A nanobody against a putative Se/S carrier protein-like domain

A lysine projected from a helix at the binding site, its charged tip and long hydrocarbon stem set among nonpolar side chains. The target was a putative Se/S carrier protein-like domain-containing protein from Bacillota, possibly a single domain of it, and the binder was a 118-residue nanobody. All structures and binding effects described here were predicted by computer, not measured.

Target sequence: MINQEELYIIVFESTHHAIAGEKIFKESNYKFDVIPTPREITHSCGLSIRFHKDKLNDVKMKMAEGNILIKGIYEIQKIDKDKIIHQVG

Starting nanobody: QVQLVQSGGGLVQAGGSLRLSCAASVRLSSIIWMGWYRQAPGKQRELVADIFLNGYELYADSGKGRFTISRDNAKNTVYLQMNRLKPEDTAVYYCHAFARGGGGGNAWGQGTQVTVSS

Predicted structure:
């Protein structure tokens, strides 16, 4: 079993904010992926950023400093072949 | 936008305790994370503790084991219990909240002075 509890997803208010958020991640040299927003998460733009849990404090402050509007933060848990997504905030 | 009103703080001798309170103008369910930062004279603002919507708690090493963050959803209030205070904990403590999109992101409280005498 790979480490299923080590990933977060930031979900953004709009594609504009997702693109701005990605720029901040790149400029900060954080490891991340841009992913399609999981179908379980509704009322959001279609792009999200996935990153490792140990970066949560850094990332949240960068989003705040950049005035990036986000819909929420979610935790990804993979159990065997299933994926479970829980809202953290 | 979200308004944060802080209370608590003050002067205490080393080894003492204080509880900080921060009341939000909206339900805590609208807030992704809420907690405290502090700034000592001549230093940059640093994280103290946060609590997330799902109850996850994040602590800086400087207060780990001595500080406890908690919340009361009915009162829209978050608390920081600070025990075994040290002179190094002297700072202005700022409540911080980050609301989900429609709430406009950042909110900061007015700040409260905590002074720990040796």
């Amino acid at each position: 079993m790979i480490n299923q509890e080590e990933l977060y997803i930031i979900v953004f208010e709009s594609t504009h904010h997702a693109i701005a958020g990605e720029k901040i991640f790149k400029e900060s040299n954080y490891k991340f992926d841009v992913i399609p927003t999981p179908r379980e998460i509704t009322h959001s733009c279609g792009l999200s950023i996935r990153f490792h849990k140990d970066k949560l404090n850094d990332v949240k402050m960068k989003m705040a400093e950049g005035n990036i509007l986000i819909k929420g933060i979610y935790e990804i848990q993979k159990i065997d072949k299933d994926k479970i997504i829980h809202q953290v905030g | 936008q979200v308004q944060l009103v802080q209370s608590g703080g003050g002067l205490v001798q080393a080894g003492g305790s204080l509880r900080l309170s921060c009341a939000a103008s909206v339900r805590l369910s609208s807030i992704i994370w809420m907690g405290w930062y502090r700034q000592a004279p001549g230093k940059q603002r640093e994280l103290v503790a946060d609590i997330f919507l799902n109850g996850y708690e994040l602590y800086a090493d400087s207060g780990k084991g001595r500080f406890t963050i908690s919340r009361d959803n009915a009162k829209n209030t978050v608390y920081l219990q600070m025990n075994r205070l040290k002179p190094e904990d002297t700072a202005v403590y700022y409540c911080h909240a980050f609301a989900r999109g429609g709430g406009g992101g950042n909110a900061w409280g007015q700040g409260t002075q905590v002074t720990v005498s040796s």

Numbering runs sequentially along each chain, without an antibody scheme. The lysine, target K60, initially met binder W33, Y37, D50 and F52. CDR2 formed backbone hydrogen bonds with target V88, on the terminal strand, while CDR3 reached target A64 and I70. Every change below was made in the binder, and each candidate was compared with the working design, the best so far.

1. The first candidate carried R100->Y/N106->H in CDR3. R100 had only grazed the target, while N106 lay against target A64 and hydrogen-bonded to its backbone. The pair was expected to hurt greatly, and no reliable complex emerged. Histidine may have been unable to reproduce the asparagine's bond, although the tyrosine could also have been responsible.

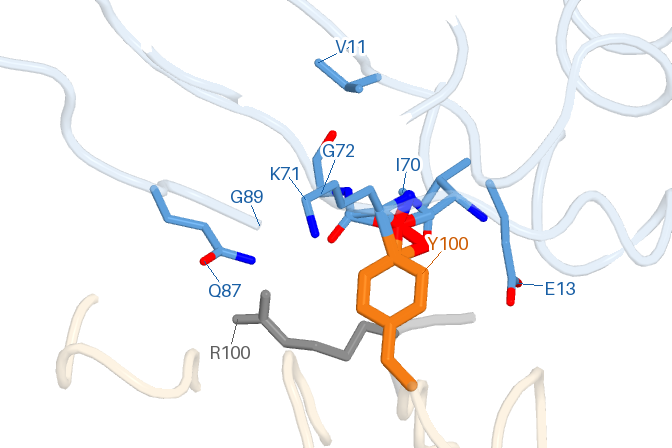
R100->Y is shown near target E13, I70 and K71, with the old side chain gray, the new one orange and target residues blue. The close-ups each come from a single predicted structure, whose polar contacts are dashed; the text goes by what most predictions agree on, which may be fewer bonds.

2. D50->A/G101->F altered CDR2 and CDR3. D50 had formed a salt bridge with target K60, and the backbone of G101 had bonded to target E13 and I70. This candidate scored far below the working design and could not be placed with confidence. Alanine offers the lysine no polar partner, and phenylalanine may have crowded the loop; the two effects were not separated.

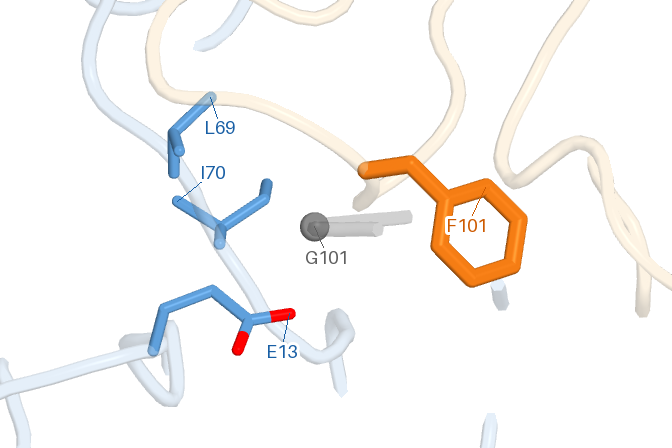
G101->F is overlaid on the earlier pose beside target E13, L69 and I70.

3. I32->L moved a side-chain branch in CDR1, where isoleucine had touched target I70, I73 and G89. The change was predicted to be very helpful and entered the working design. Leucine kept I70 and G89 and met G72 in place of I73, while binder L53 gained contact with target Q87. Since the two residues are equal in size, the benefit probably came from shape: leucine branches farther from the backbone.

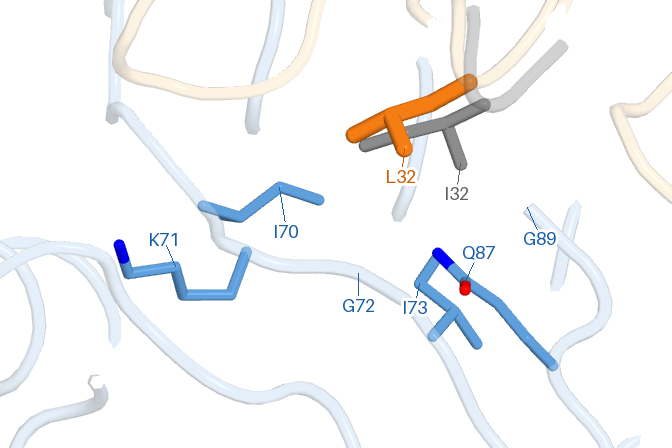
I32->L is shown among target I70, G72, I73 and G89.

4. Y56->K/G104->Q replaced a CDR2 tyrosine with no lasting target contact and a CDR3 glycine that brushed target N67 and L69. The pair was predicted to be harmless but no real help, and was not kept. Binder K56 reached target L56 and binder W33 gained target I73, while Q104 stayed peripheral. Added contacts evidently did not guarantee a better score.

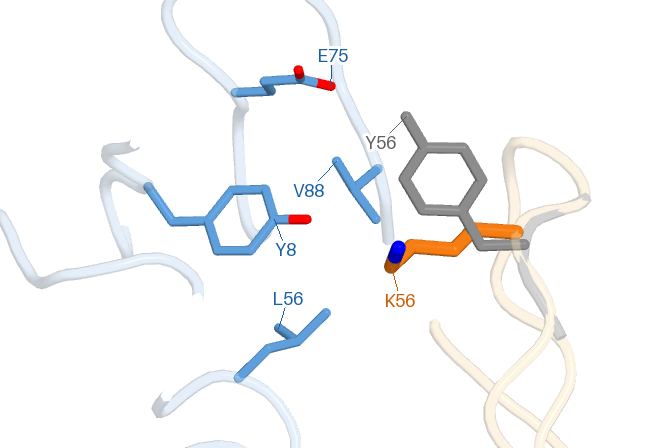
Y56->K is shown with target Y8, L56, E75 and V88.

5. L53->S shortened a CDR2 residue that rested on target Q87 and shared a backbone hydrogen bond with target V88. By the model, this candidate was much less likely to bind. Serine only skimmed target V88 and G89, and both earlier interactions disappeared. The leucine side chain may have held the backbone in position against the strand.

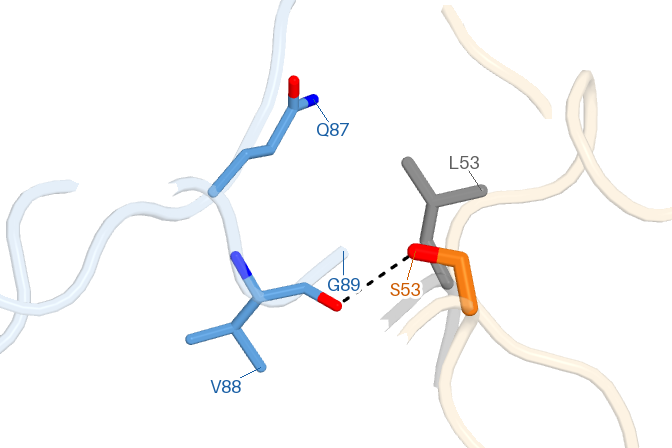
L53->S is shown beside target Q87, V88 and G89.

6. L53->R/F98->Y changed the same leucine, along with a CDR3 phenylalanine seated on target M63, A64 and I70. The combination scored far lower and gave no dependable pose. Arginine may have been a poor substitute for compact, nonpolar leucine, or the tyrosine hydroxyl may have lacked a partner in that hydrophobic patch.

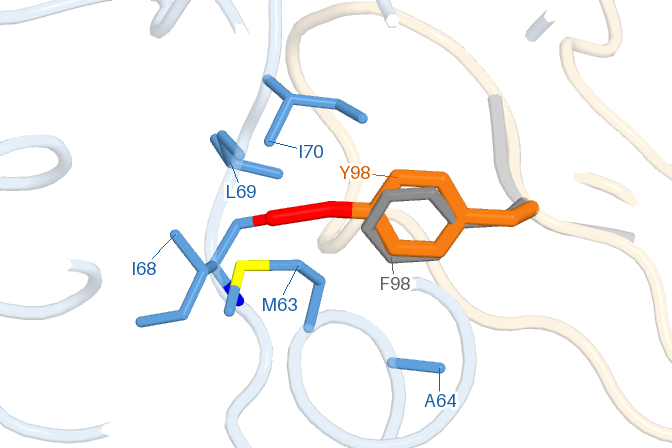
F98->Y is shown with target M63, A64 and I70.

7. G101->D/G105->Y put side chains on two CDR3 glycines. The first had bonded to the backbone of target I70, and the second lightly touched target N67 and L69. The changes were predicted to be very harmful. The nanobody shifted, and neither new residue held a contact. The loop may have needed more flexibility or less bulk.

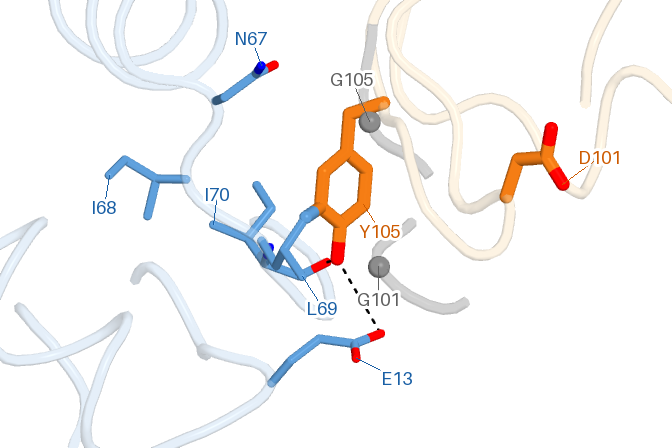
G101->D/G105->Y is shown near target E13, N67, L69 and I70.

8. L32->I/G104->E restored the original CDR1 residue and added a charge to CDR3. L32 had contacted target I70, G72 and G89, whereas G104 was marginal. The candidate scored well below the working design, by a large margin. Contacts with target G72 and Q87 vanished, and E104 found no partner. Binder Y37 regained target K60 and M61, and W33 gained I73, without making up the loss. Undoing candidate 3 could explain the result, leaving glutamate's role uncertain.

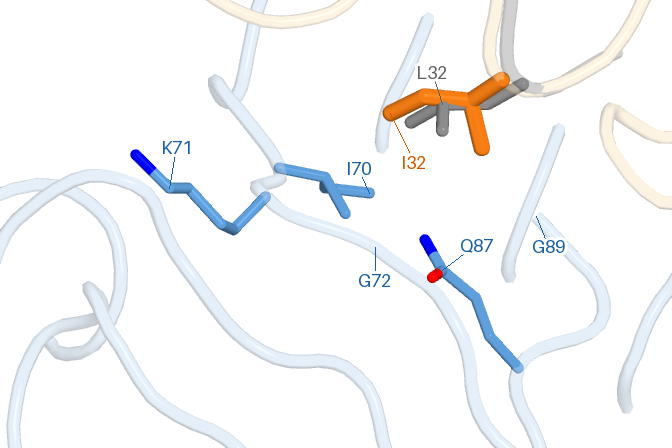
L32->I is shown with target I70, G72 and G89.

9. L32->Y/G101->I enlarged the leucine beside target I70, G72 and G89 and the glycine bonded to I70. This was expected to hurt severely. The pose moved, neither replacement kept a steady contact, and CDR2 lost its hold on target Q87 and V88. Excess bulk at either position could have displaced the binder from the strand.

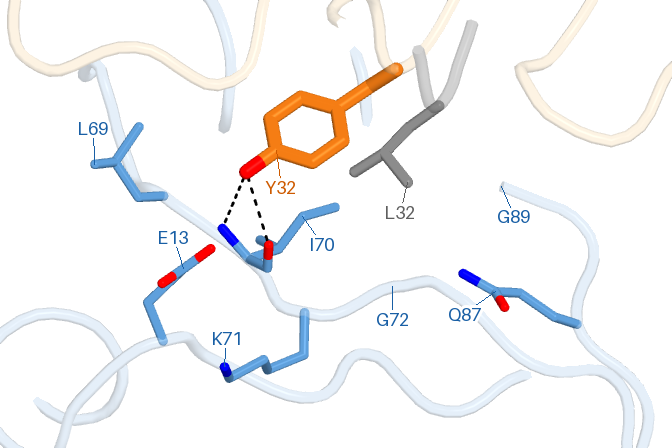
L32->Y is shown near target I70, G72, Q87 and G89.

10. W33->E exchanged the CDR1 tryptophan lying against target K60 and I70 for an acid. The model judged binding far less likely and found no convincing arrangement. Although glutamate could in principle pair with K60, it could not supply the broad ring that had covered nonpolar surface, which was probably the more important role.

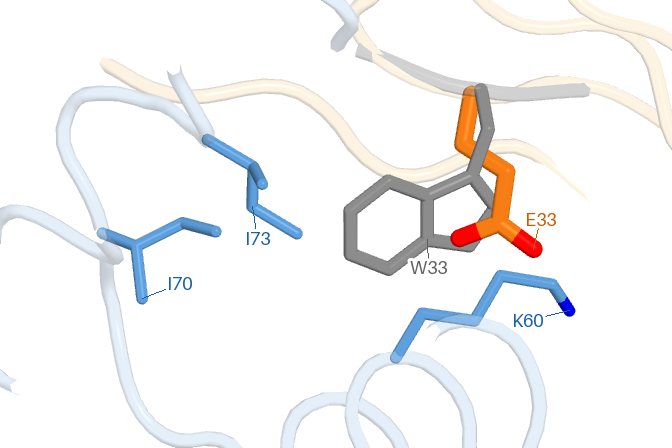
W33->E is overlaid on the earlier pose with target K60, I70 and I73.

11. F52->W/G101->D enlarged the CDR2 ring touching target L56, K60 and V88, and again replaced the glycine bonded to target I70. The candidate scored below the working design. W52 preserved the ring's contacts. D101 lost the I70 bond but gained a salt bridge with target K71 and a backbone bond to target E13, whose negative charge now lay close to its own. Repulsion may have offset the gains, though a cost from tryptophan could not be excluded.

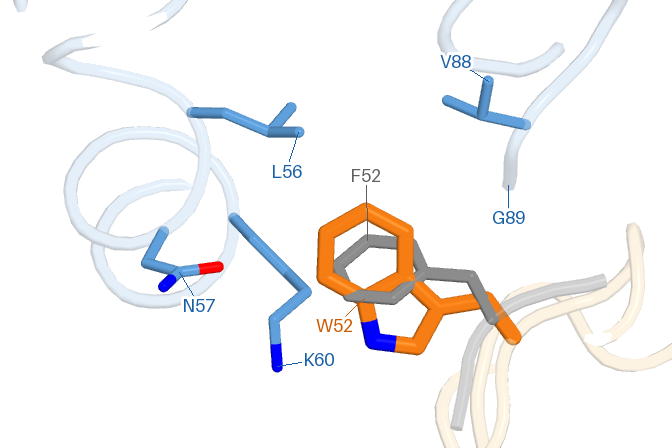
F52->W is shown among target L56, K60 and V88.

12. N54->G/Y56->K changed two CDR2 residues. N54 had leaned on target V88 and bonded to its backbone, while Y56 had no stable contact. The pair was expected to help, and both changes were carried forward. G54 kept the backbone bond, and binder K56 again reached target L56. Glycine may have eased the turn beside the strand. The neutral result with K56 in candidate 4 pointed toward glycine, but neither change was tested alone.

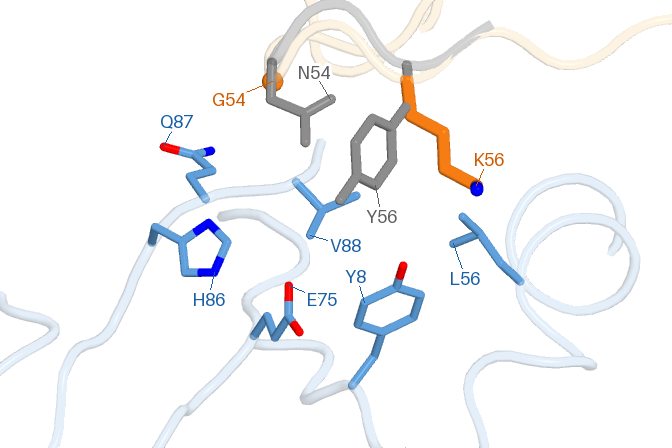
N54->G/Y56->K is shown with target L56, Q87 and V88.

13. L32->Q/F52->Y made two nonpolar residues more polar. L32 had touched target I70, K71, G72 and G89, and F52 had touched target L56, K60, V88 and G89. The predicted harm was large, with no trustworthy pose. Burying an amide or a hydroxyl without a hydrogen-bond partner is costly, and either might have suffered that penalty.

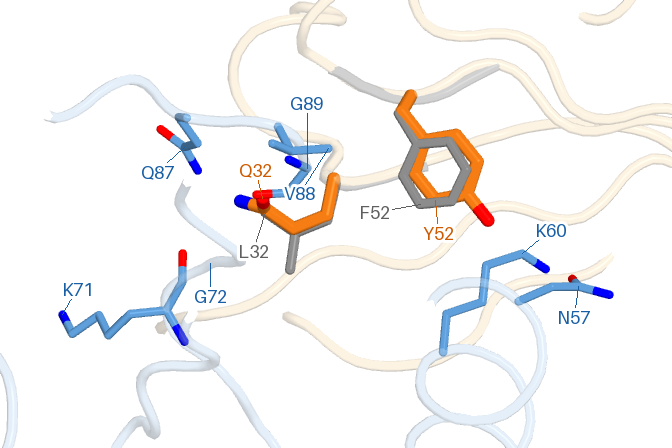
L32->Q/F52->Y is overlaid on the earlier pose near target K60, G72, V88 and G89.

14. D50->S/G105->P replaced the aspartate paired with target K60 and a glycine barely reaching target N67 and L69. This candidate scored higher and became the working design. S50 hydrogen-bonded to K60, P105 settled against N67 and L69, and binder W33 gained target I73, although binder G101 lost its bond to I70. Serine may have satisfied the lysine without burying a second charge, and proline may have stiffened CDR3 in a useful shape. Their individual contributions remained unknown.

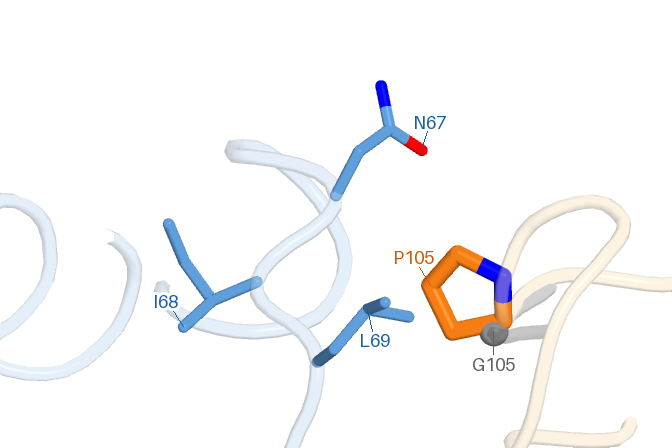
G105->P is shown beside target N67, I68 and L69.

15. L58->N/A99->L altered a leucine resting on target N57 and a CDR3 alanine with no persistent target contact. The candidate was much less likely to bind, by the model, and its placement was uncertain. Lost leucine packing was one possible cause; disturbance of CDR3 by the larger residue was another.

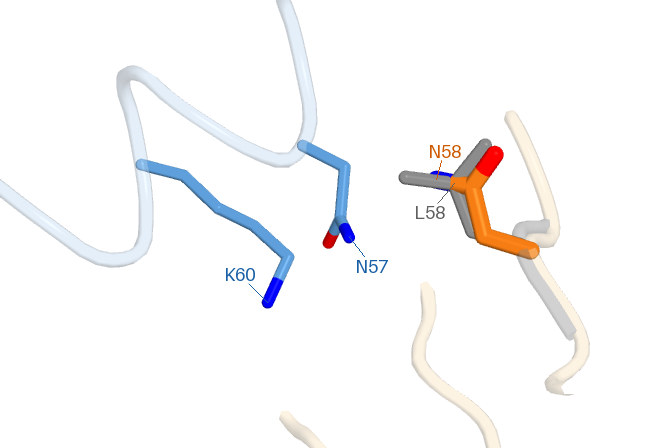
L58->N is overlaid on the earlier pose beside target N57 and K60.

16. S50->R/R100->N changed the serine bonded to target K60 and the arginine grazing target E13, I70 and K71. The pair was expected to hurt badly and yielded no credible complex. R50 would have brought bulk and positive charge toward the lysine, although R100 may have mattered more than its faint contacts suggested.

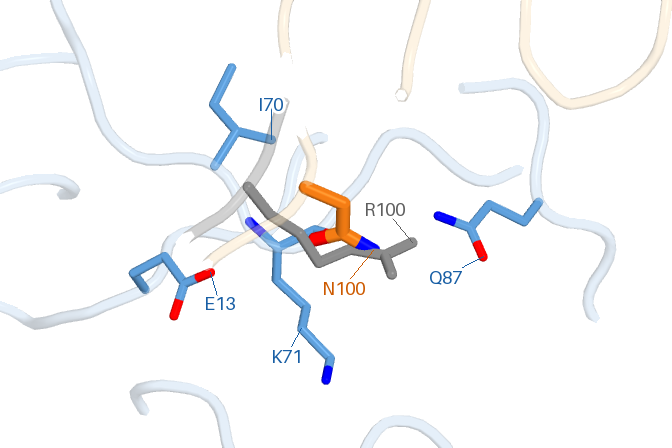
R100->N is overlaid on the earlier pose near target E13, I70 and K71.

Candidate 14 was the best overall, carrying I32->L/D50->S/N54->G/Y56->K/G105->P. It scored far above the starting nanobody, and its interface was predicted with confidence.

Final nanobody: QVQLVQSGGGLVQAGGSLRLSCAASVRLSSILWMGWYRQAPGKQRELVASIFLGGKELYADSGKGRFTISRDNAKNTVYLQMNRLKPEDTAVYYCHAFARGGGGPNAWGQGTQVTVSS

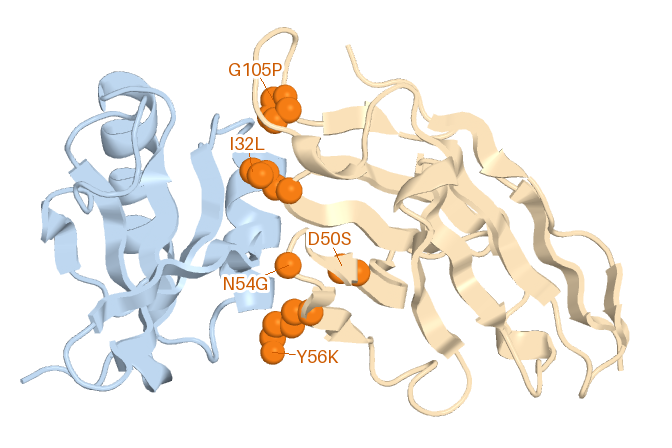
The final complex is shown with the target pale blue, the binder pale orange and side chains that differ from the start as orange spheres.

The predictions favored nonpolar side chains of closely matched shape. The clearest evidence, from single changes, supported binder L32 against target I70, G72 and G89, W33 across K60 and the isoleucines, and L53 against Q87. Binder F52, F98 and L58 extended the packing and were best left alone, though they were changed only in pairs.

Around this core, the favored design offered target K60 a small hydrogen-bond partner at binder position 50, with no need for a salt bridge. Binder G54 bonded to the backbone of target V88, K56 touched L56, P105 covered N67 and L69, and N106 bonded to A64 and N67. On the less certain evidence of paired changes, the predictions argued against positive charge facing K60, added polarity in the hydrophobic core, and replacing binder R100 or G101.